# Fitting a nanobody to a helical patch of TBC-8

A phenylalanine sits among charged side chains on a helical surface of TBC-8, a Rab GTPase-activating protein from *Caenorhabditis elegans*. That surface is the target of the nanobody edited here. All structures and binding effects are model predictions, and experiments could tell a different story.

The target sequence: INTKEVRRMAWPYLLGLFEWNESPESRLEQFTSQYWQDIEEWRVLEAEVRRRDEEAFRAARARKAASPVREESCDVFEDPNEPTCSQHYDRENLITLFRANLHRIDKDVERCDRNLMFFSNKDNLESLRRVMYTYVRRNLEEGYTQGMCDLLAPLLVTFEDEALTLECFSLLMLRQRGKFPQRPGMSKCLLNLRSLIQVVDPQIYALISDIDYAQALSFAFRWFLLDFKRELSYECTYKVWEVIWAAQ

The starting nanobody: EVQLVESGGRLVRTGGSLRLSCAASGFTFDWYAMGWFRQAPGKEREVVAAISRSGDSTWHADFVKGRFTISRDNAKNTVYLQMNSLKPEDTAVYYCAADFLYGEDLYTPSAYDYWGQGTQVTVSS

Here is the predicted structure of the unmutated complex.
């Protein structure tokens, strides 16, 4: 029988954060210290992002009221949502890229698991936001992908420790990327599902065999992307995740 | 569930004053810019005023400038529209609307995420 206390102890080992013979106390202190240092760094960037949000509100006013001027600064051609840029950005480009990611995070956090009592508490919602901001700041080339909050939220509910949650989430994200190396991994999951359908229900297989398997099985795309998170209650999600993680 | 509930609409005489309120629930209010729109019979819905999520920046349409004032109270999850010197032309259904981080456009109704049911304001001559 799995309790929250047992999961807090076991999940870091299942995800590979600690070796099974490891006593992790000094590493936990290290994670916490680094986590708060990372927060201090990106809070400066976040403050600038929020100033730009206020300026964009003011600019929207000005744009509507002004004559139809087609003269745009070079910033028009530097859409912050388009470039997947390298690590050599100056501060202006860093702030622009970070702003785009924060907006995506903020939207998903606002909508993530709001029916769960844990997230009806605004402080816990802010914890989720801080961990996600920190992850994305560390991994800005990857950036935020829709659904990351769905994978992060159950870890935060279980650990109730932001630094530990971040480290375990980082390892979970590495496993997710391993499932889809070089982009064909999702195709493998869908092909395996099609083969299972062939064995289990030949009538359904016959219906889908004439069309592209990715189209026919697109309903399962989210299952494999989020490890069934949106399809199950938290308790069922925990059991599925523990099986997946143990099977390595 | 998201709710925006307007109140305060009623019949008033020309030159009168009225205060509309919009109570919000089901979302994190201080992450949204808020707007007031109005729709007169036979006309398209038009923006009246907008306010940034912090309340530090406001905008008012020229046809209400000096007469209407938008404000918000983030502790009470409420946005207000103070309407002074009312004219018969102000007769309309007034809607409040919420826009996450205000998006790119204060003016277009389709840019707003959530809408209230509206409250009727009628200004008699």
């Amino acid at each position: 029988i799995n309790t929250k206390e047992v999961r807090r102890m076991a999940w870091p080992y299942l995800l590979g954060l600690f070796e099974w013979n490891e006593s992790p106390e000094s590493r936990l202190e290290q994670f916490t210290s680094q986590y708060w240092q990372d927060i201090e760094e990106w809070r400066v960037l976040e403050a600038e992002v929020r100033r730009r949000d206020e300026e964009a509100f003011r600019a929207a006013r000005a744009r509507k009221a002004a004559s139809p001027v087609r003269e745009e600064s070079c910033d028009v051609f530097e859409d912050p949502n388009e470039p997947t840029c390298s690590q050599h950005y100056d501060r202006e480009n860093l702030i622009t890229l970070f702003r785009a990611n924060l907006h995506r995070i903020d939207k998903d956090v606002e909508r993530c698991d709001r029916n769960l009592m844990f997230f009806s508490n605004k402080d816990n919602l802010e914890s989720l936001r801080r961990v996600m901001y920190t992850y994305v700041r560390r991994n800005l080339e990857e950036g935020y992908t829709q659904g990351m909050c769905d994978l992060l939220a159950p870890l935060l509910v279980t650990f109730e420790d932001e630094a530990l949650t971040l480290e375990c989430f980082s390892l979970l994200m590495l496993r997710q990327r391993g499932k889809f190396p070089q982009r064909p991994g999702m195709s493998k999951c869908l092909l395996n599902l099609r083969s299972l359908i062939q064995v289990v229900d030949p009538q359904i297989y016959a219906l889908i065999s004439d069309i592209d398997y990715a189209q026919a099985l697109s309903f399962a795309f989210r299952w494999f992307l989020l490890d069934f998170k949106r399809e199950l209650s938290y308790e069922c999600t925990y059991k599925v995740w523990e099986v997946i993680w143990a099977a390595q | 569930e998201v709710q925006l509930v307007e109140s305060g609409g009623r019949l008033v005489r020309t030159g009168g004053s009225l205060r509309l309120s919009c109570a919000a629930s089901g979302f994190t209010f201080d992450w949204y810019a808020m707007g007031w729109f109005r729709q007169a019979p036979g006309k398209e819905r038009e923006v009246v005023a907008a306010i940034s999520r912090s309340g530090d920046s406001t905008w008012h349409a020229d046809f209400v400038k000096g007469r209407f004032t938008i404000s918000r109270d983030n502790a009470k999850n409420t946005v207000y529209l103070q309407m002074n010197s009312l004219k018969p032309e102000d007769t309309a259904v007034y809607y409040c609307a919420a826009d996450f981080l205000y998006g790119e456009d204060l003016y277009t109704p389709s840019a707003y995420d959530y809408w209230g049911q509206g409250t009727q304001v009628t200004v008699s001559s």

Numbering is sequential along each chain, with no antibody scheme. At the start, binder residues A50, S52, S57 and L106 surround that phenylalanine, target F57. Serines in the CDR2 loop hydrogen-bond to target E54, while CDR1 and CDR3 reach target E110. Each variant is made from, and compared with, the best design so far: the parent sequence.

## 1. What does S52V + Y114W do?

Computed binding goes down sharply, and the edits are dropped. Binder S52 normally touches target F57 and hydrogen-bonds to E54, a bond that valine's side chain cannot make. That may explain the loss, but the variant cannot be placed reliably. Y114W could also contribute, although the original CDR3 tyrosine has no lasting target contact.

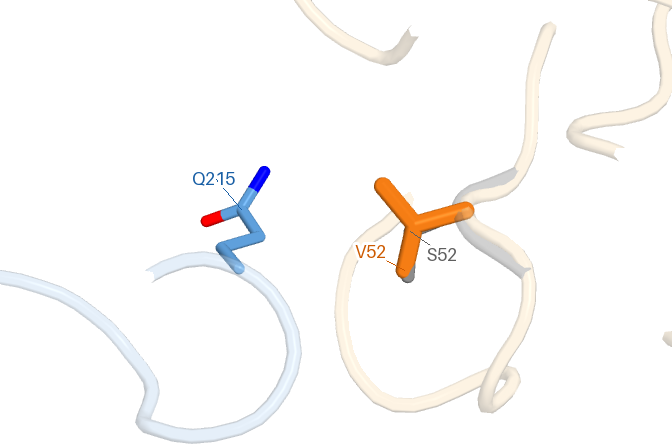
S52V near target Q215, with the old binder laid onto the new pose, the old side chain gray, the new one orange and the target blue. Each close-up shows one of several predicted models, with close polar atoms joined by dashes; the text counts only contacts that most of the models share.

## 2. How does A33V + R53W + L101S fare?

The trio is predicted to be harmless but no help, so the parent sequence stays. In CDR1, valine rests against target F57, which alanine only grazes. In CDR2, tryptophan replaces a positive charge close to target R50 and lies against target D53 and E54. Binder position 101 makes no stable contact either way. These attractive contacts do not explain the flat result.

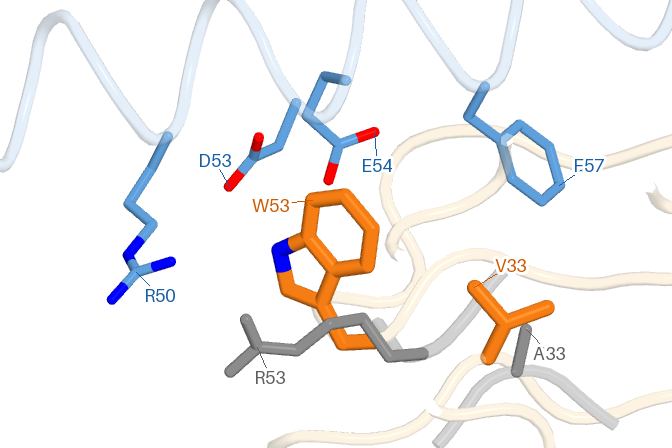
R53W and A33V with target R50, D53, E54 and F57.

## 3. What comes of A50M + S57V?

This CDR2 pair underperforms in silico and is discarded. Methionine meets target R61, whereas alanine touched F57. Valine stays against target F57 and reaches R58, but the serine's hydrogen bonds to E54 are gone. Depriving that carboxylate of a partner is a plausible cost, though the two edits are not tested separately.

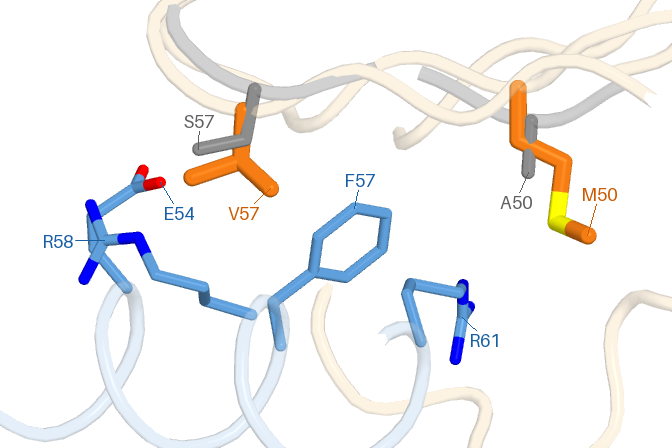
S57V and A50M with target E54, F57, R58 and R61.

## 4. What about A33V + L101S?

The result is a large predicted gain, and this becomes the parent sequence. Binder V33 again sits more snugly against target F57, as suits a larger nonpolar side chain. S101 in CDR3 holds no target contact but may still share the credit. Variant 2 differs only by R53W, so in this background the tryptophan cancels the gain.

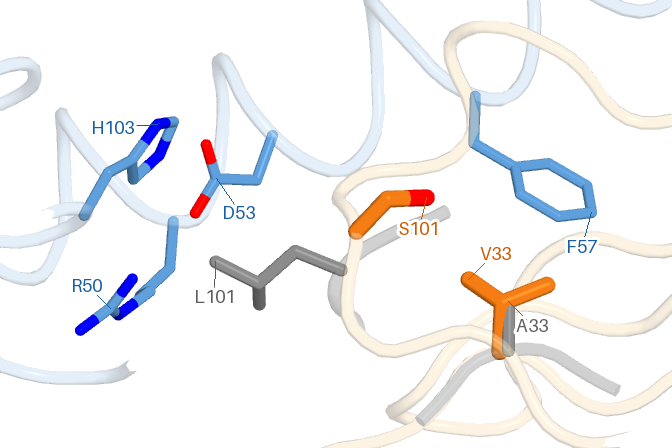
A33V and L101S with target R50, D53, F57 and H103.

## 5. Where does V33A + R53W lead?

It leads to a predicted loss and is not kept. Binder A33 still touches target F57. W53 lies against target R50 and D53 and hydrogen-bonds to E54 and the R50 backbone. Meanwhile, CDR1 loses polar links to target E110, R114 and K122, which suggests that accommodating the ring has costs elsewhere.

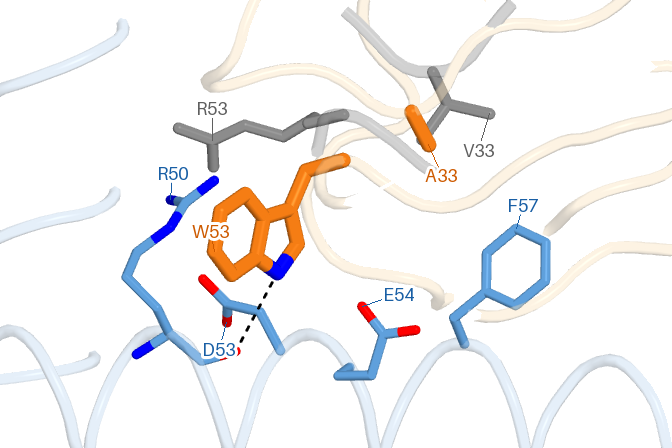
R53W and V33A with target R50, D53, E54 and F57.

## 6. How does V33T + R53W compare?

Computed binding goes down slightly, leaving the parent sequence in place. Threonine is shaped much like valine and keeps the contact with target F57. Binder W53 again bonds to target E54 and the R50 backbone. CDR1 rearranges too, with T28 trading target R114 for E126 and D30 losing its salt bridge to target K122.

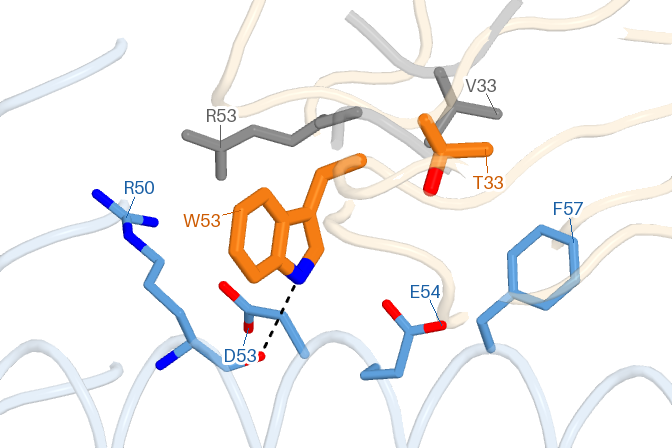
R53W and V33T with target R50, D53, E54 and F57.

## 7. What happens with S54K + F100H + Y102H?

A large predicted loss rules this variant out, and no dependable bound structure emerges. In the parent sequence, S54 bonds to target E54, F100 covers target D106, K107 and E110, and Y102 touches target D53 and H103 while bonding to D106. The smaller, more polar histidines may fill those CDR3 sites poorly, and lysine may be too long to stand in for serine.

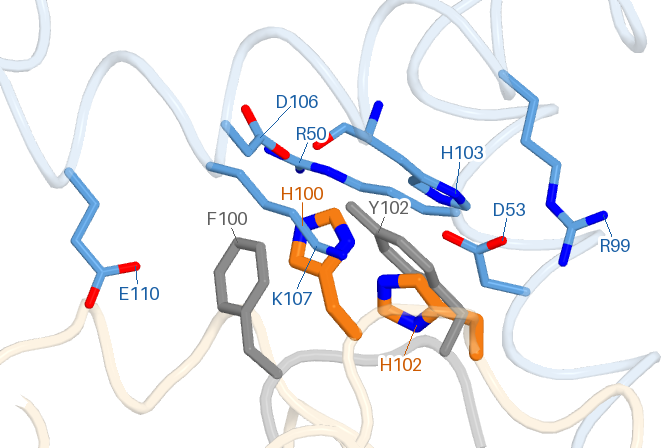
Y102H and F100H with target residues including D53, H103, D106, K107 and E110.

## 8. What is the effect of S54Y + S57I + W59Q + G103F?

The variant underperforms badly in silico and is dropped. The nanobody adopts a different pose, with Y54 against target A214, Q215 and S218, and F103 against target R111, Q146 and R230. Binder I57 and Q59 find no lasting partners. Removing serine bonds to target E54 and the tryptophan against R61 probably undermines the original fit, as might bulk where glycine skimmed target F57.

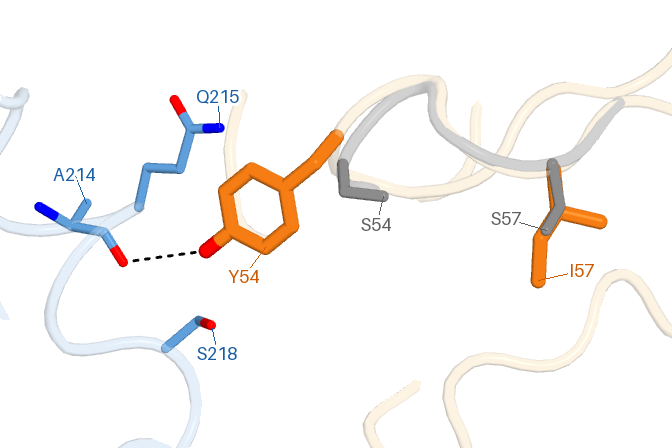
S54Y and S57I near target A214, Q215 and S218, with the old binder laid onto the new pose.

## 9. How does T28R + V33S + R53W + L106F turn out?

A slight predicted gain makes it the new parent sequence. In CDR1, R28 gives up threonine's side-chain bonds to target E110 and R114 for a salt bridge with E126, although it nears the positive R129. Binder S33 stays against target F57, W53 engages target R50 and D53, and F106 inherits leucine's place on target F57, A60 and R61. The other edits may be offsetting the tryptophan's earlier cost, but none can be singled out.

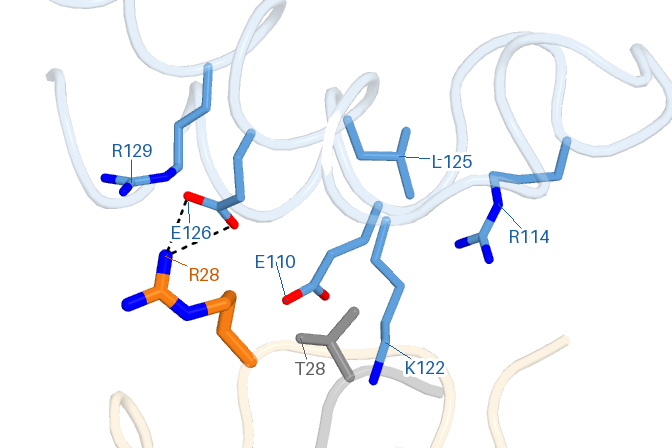
T28R with target residues including E110, R114, E126 and R129.

## 10. What does F27Y + A98R + D105E change?

Computed binding holds about level, so the edits are left behind. In CDR3, R98 forms a salt bridge with target E110 where alanine had no contact. Binder Y27 only brushes E110, like the phenylalanine before it, and position 105 remains unengaged. Losses elsewhere, including binder D113's salt bridge to target R111, may balance the new pairing.

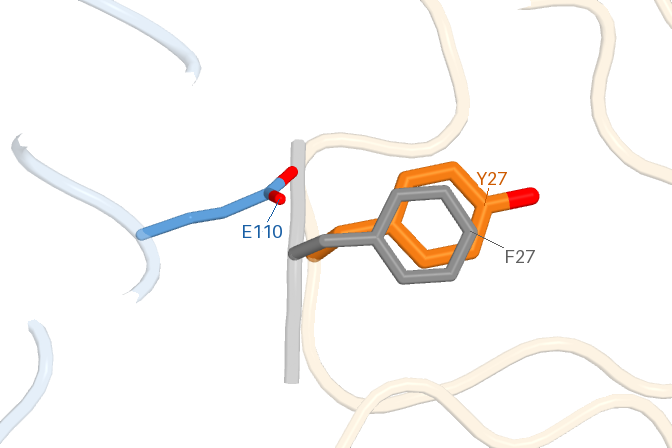
F27Y beside target E110.

## 11. What follows from S33A + A50S?

The pair is predicted to be neutral, and the parent sequence stands. Both binder positions remain against target F57, consistent with the ring accepting either small side chain. S50 adds a hydrogen bond to target R61, while binder R28 loses its salt bridge to target E126.

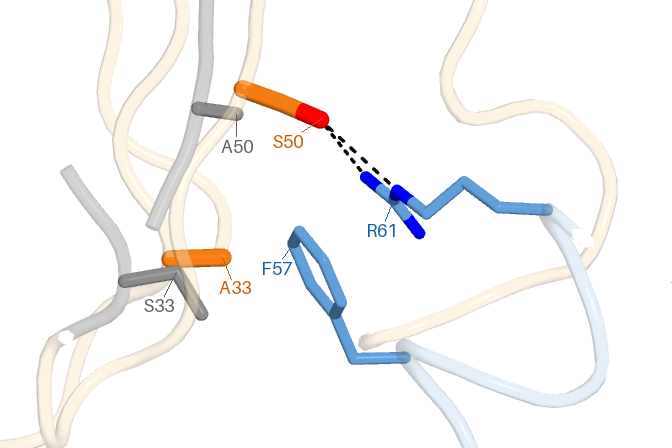
A50S and S33A with target F57 and R61.

## 12. How does S33A + A98R perform?

It slightly outperforms the parent sequence in silico and replaces it. Binder A33 preserves the contact with target F57, R98 pairs with target E110, and R28 gains a salt bridge to target D106. Matching these acids is a plausible benefit. However, each edit has also appeared in a neutral variant, so context seems to matter.

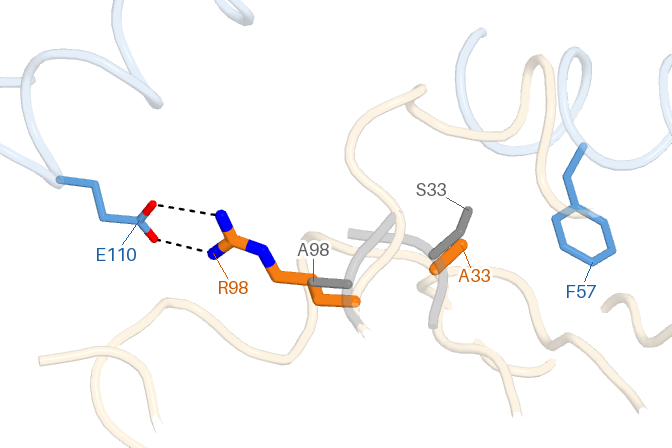
S33A and A98R with target F57 and E110.

## 13. What does R98A + A111E bring?

It is predicted to be mildly harmful and is not adopted. Alanine removes the salt bridge to target E110, and binder F100 and Y102 lose contacts with target K107. This fits a modest role for R98, although binder E111 could matter despite having no lasting target contact.

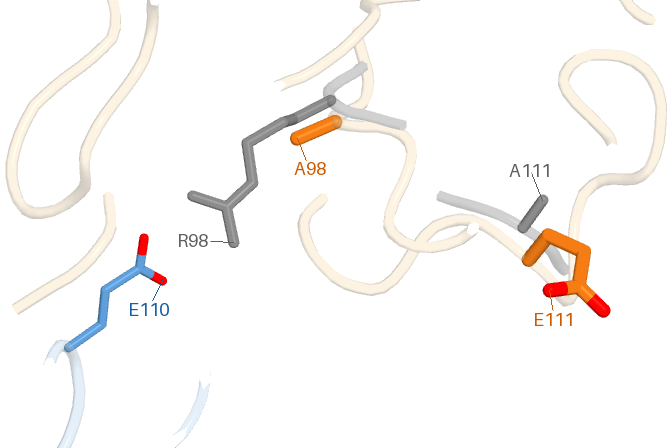
R98A and A111E with target E110.

## 14. How does F63S fare?

Computed binding is essentially unchanged, and the edit is not kept. This framework position does not engage the target as either residue. Contacts shift elsewhere, with binder W31 gaining target D106 and R129 as binder R28 loses contacts with them, to no clear net effect.

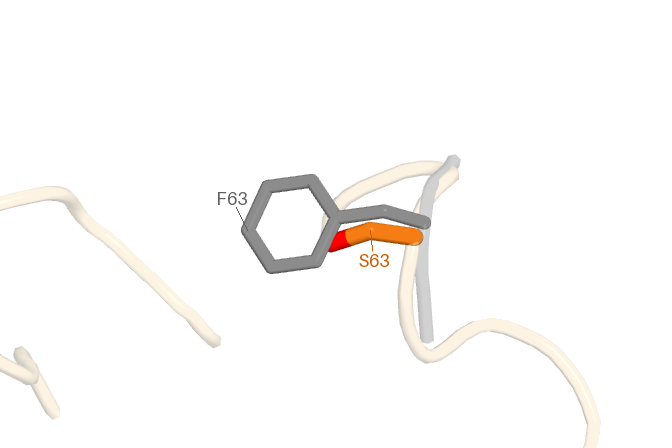
F63S, with no target residue close enough to draw.

## What does this target want?

Variant 12 is the best design overall, with a confidently modelled interface and a large predicted gain over the start. It carries T28R + R53W + A98R + L101S + L106F, with position 33 back at alanine.

The final nanobody: EVQLVESGGRLVRTGGSLRLSCAASGFRFDWYAMGWFRQAPGKEREVVAAISWSGDSTWHADFVKGRFTISRDNAKNTVYLQMNSLKPEDTAVYYCARDFSYGEDFYTPSAYDYWGQGTQVTVSS

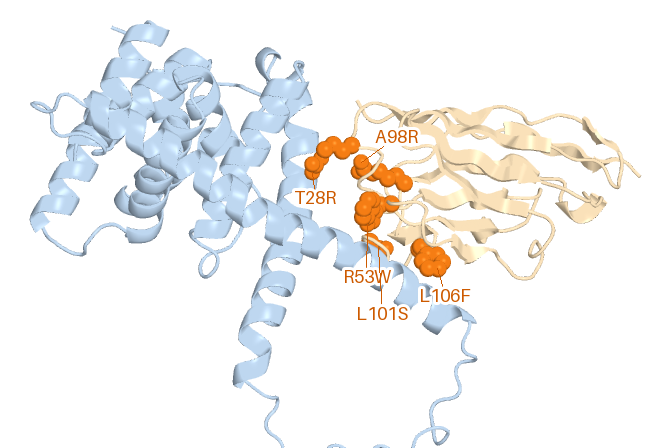
The final complex, with the target pale blue, the binder pale orange and side chains that differ from the start as orange spheres.

The predictions favor small binder side chains at 33 and 50 around target F57, with leucine or phenylalanine at 106 alongside. They favor serines at 52, 54 and 57, whose hydroxyls can bond to target E54. Aromatic residues cover much of the rest: binder W31 and W53 lie against target R50, W59 and Y107 against the stretch from A60 to K64, and F100 and Y102 against K107. Of these, W53 is a conditional choice, costly in the one comparison that isolates it.

Arginines at binder 28 and 98 complement target D106 and E110, though they accompany only slight predicted gains. S101 persists from the largest gain without a contact to explain it. The edits to avoid, on the evidence of combined changes, are those that replace the serines facing E54, add bulk at binder 50 or 103, or swap the rings at 59, 100 and 102 for smaller polar side chains.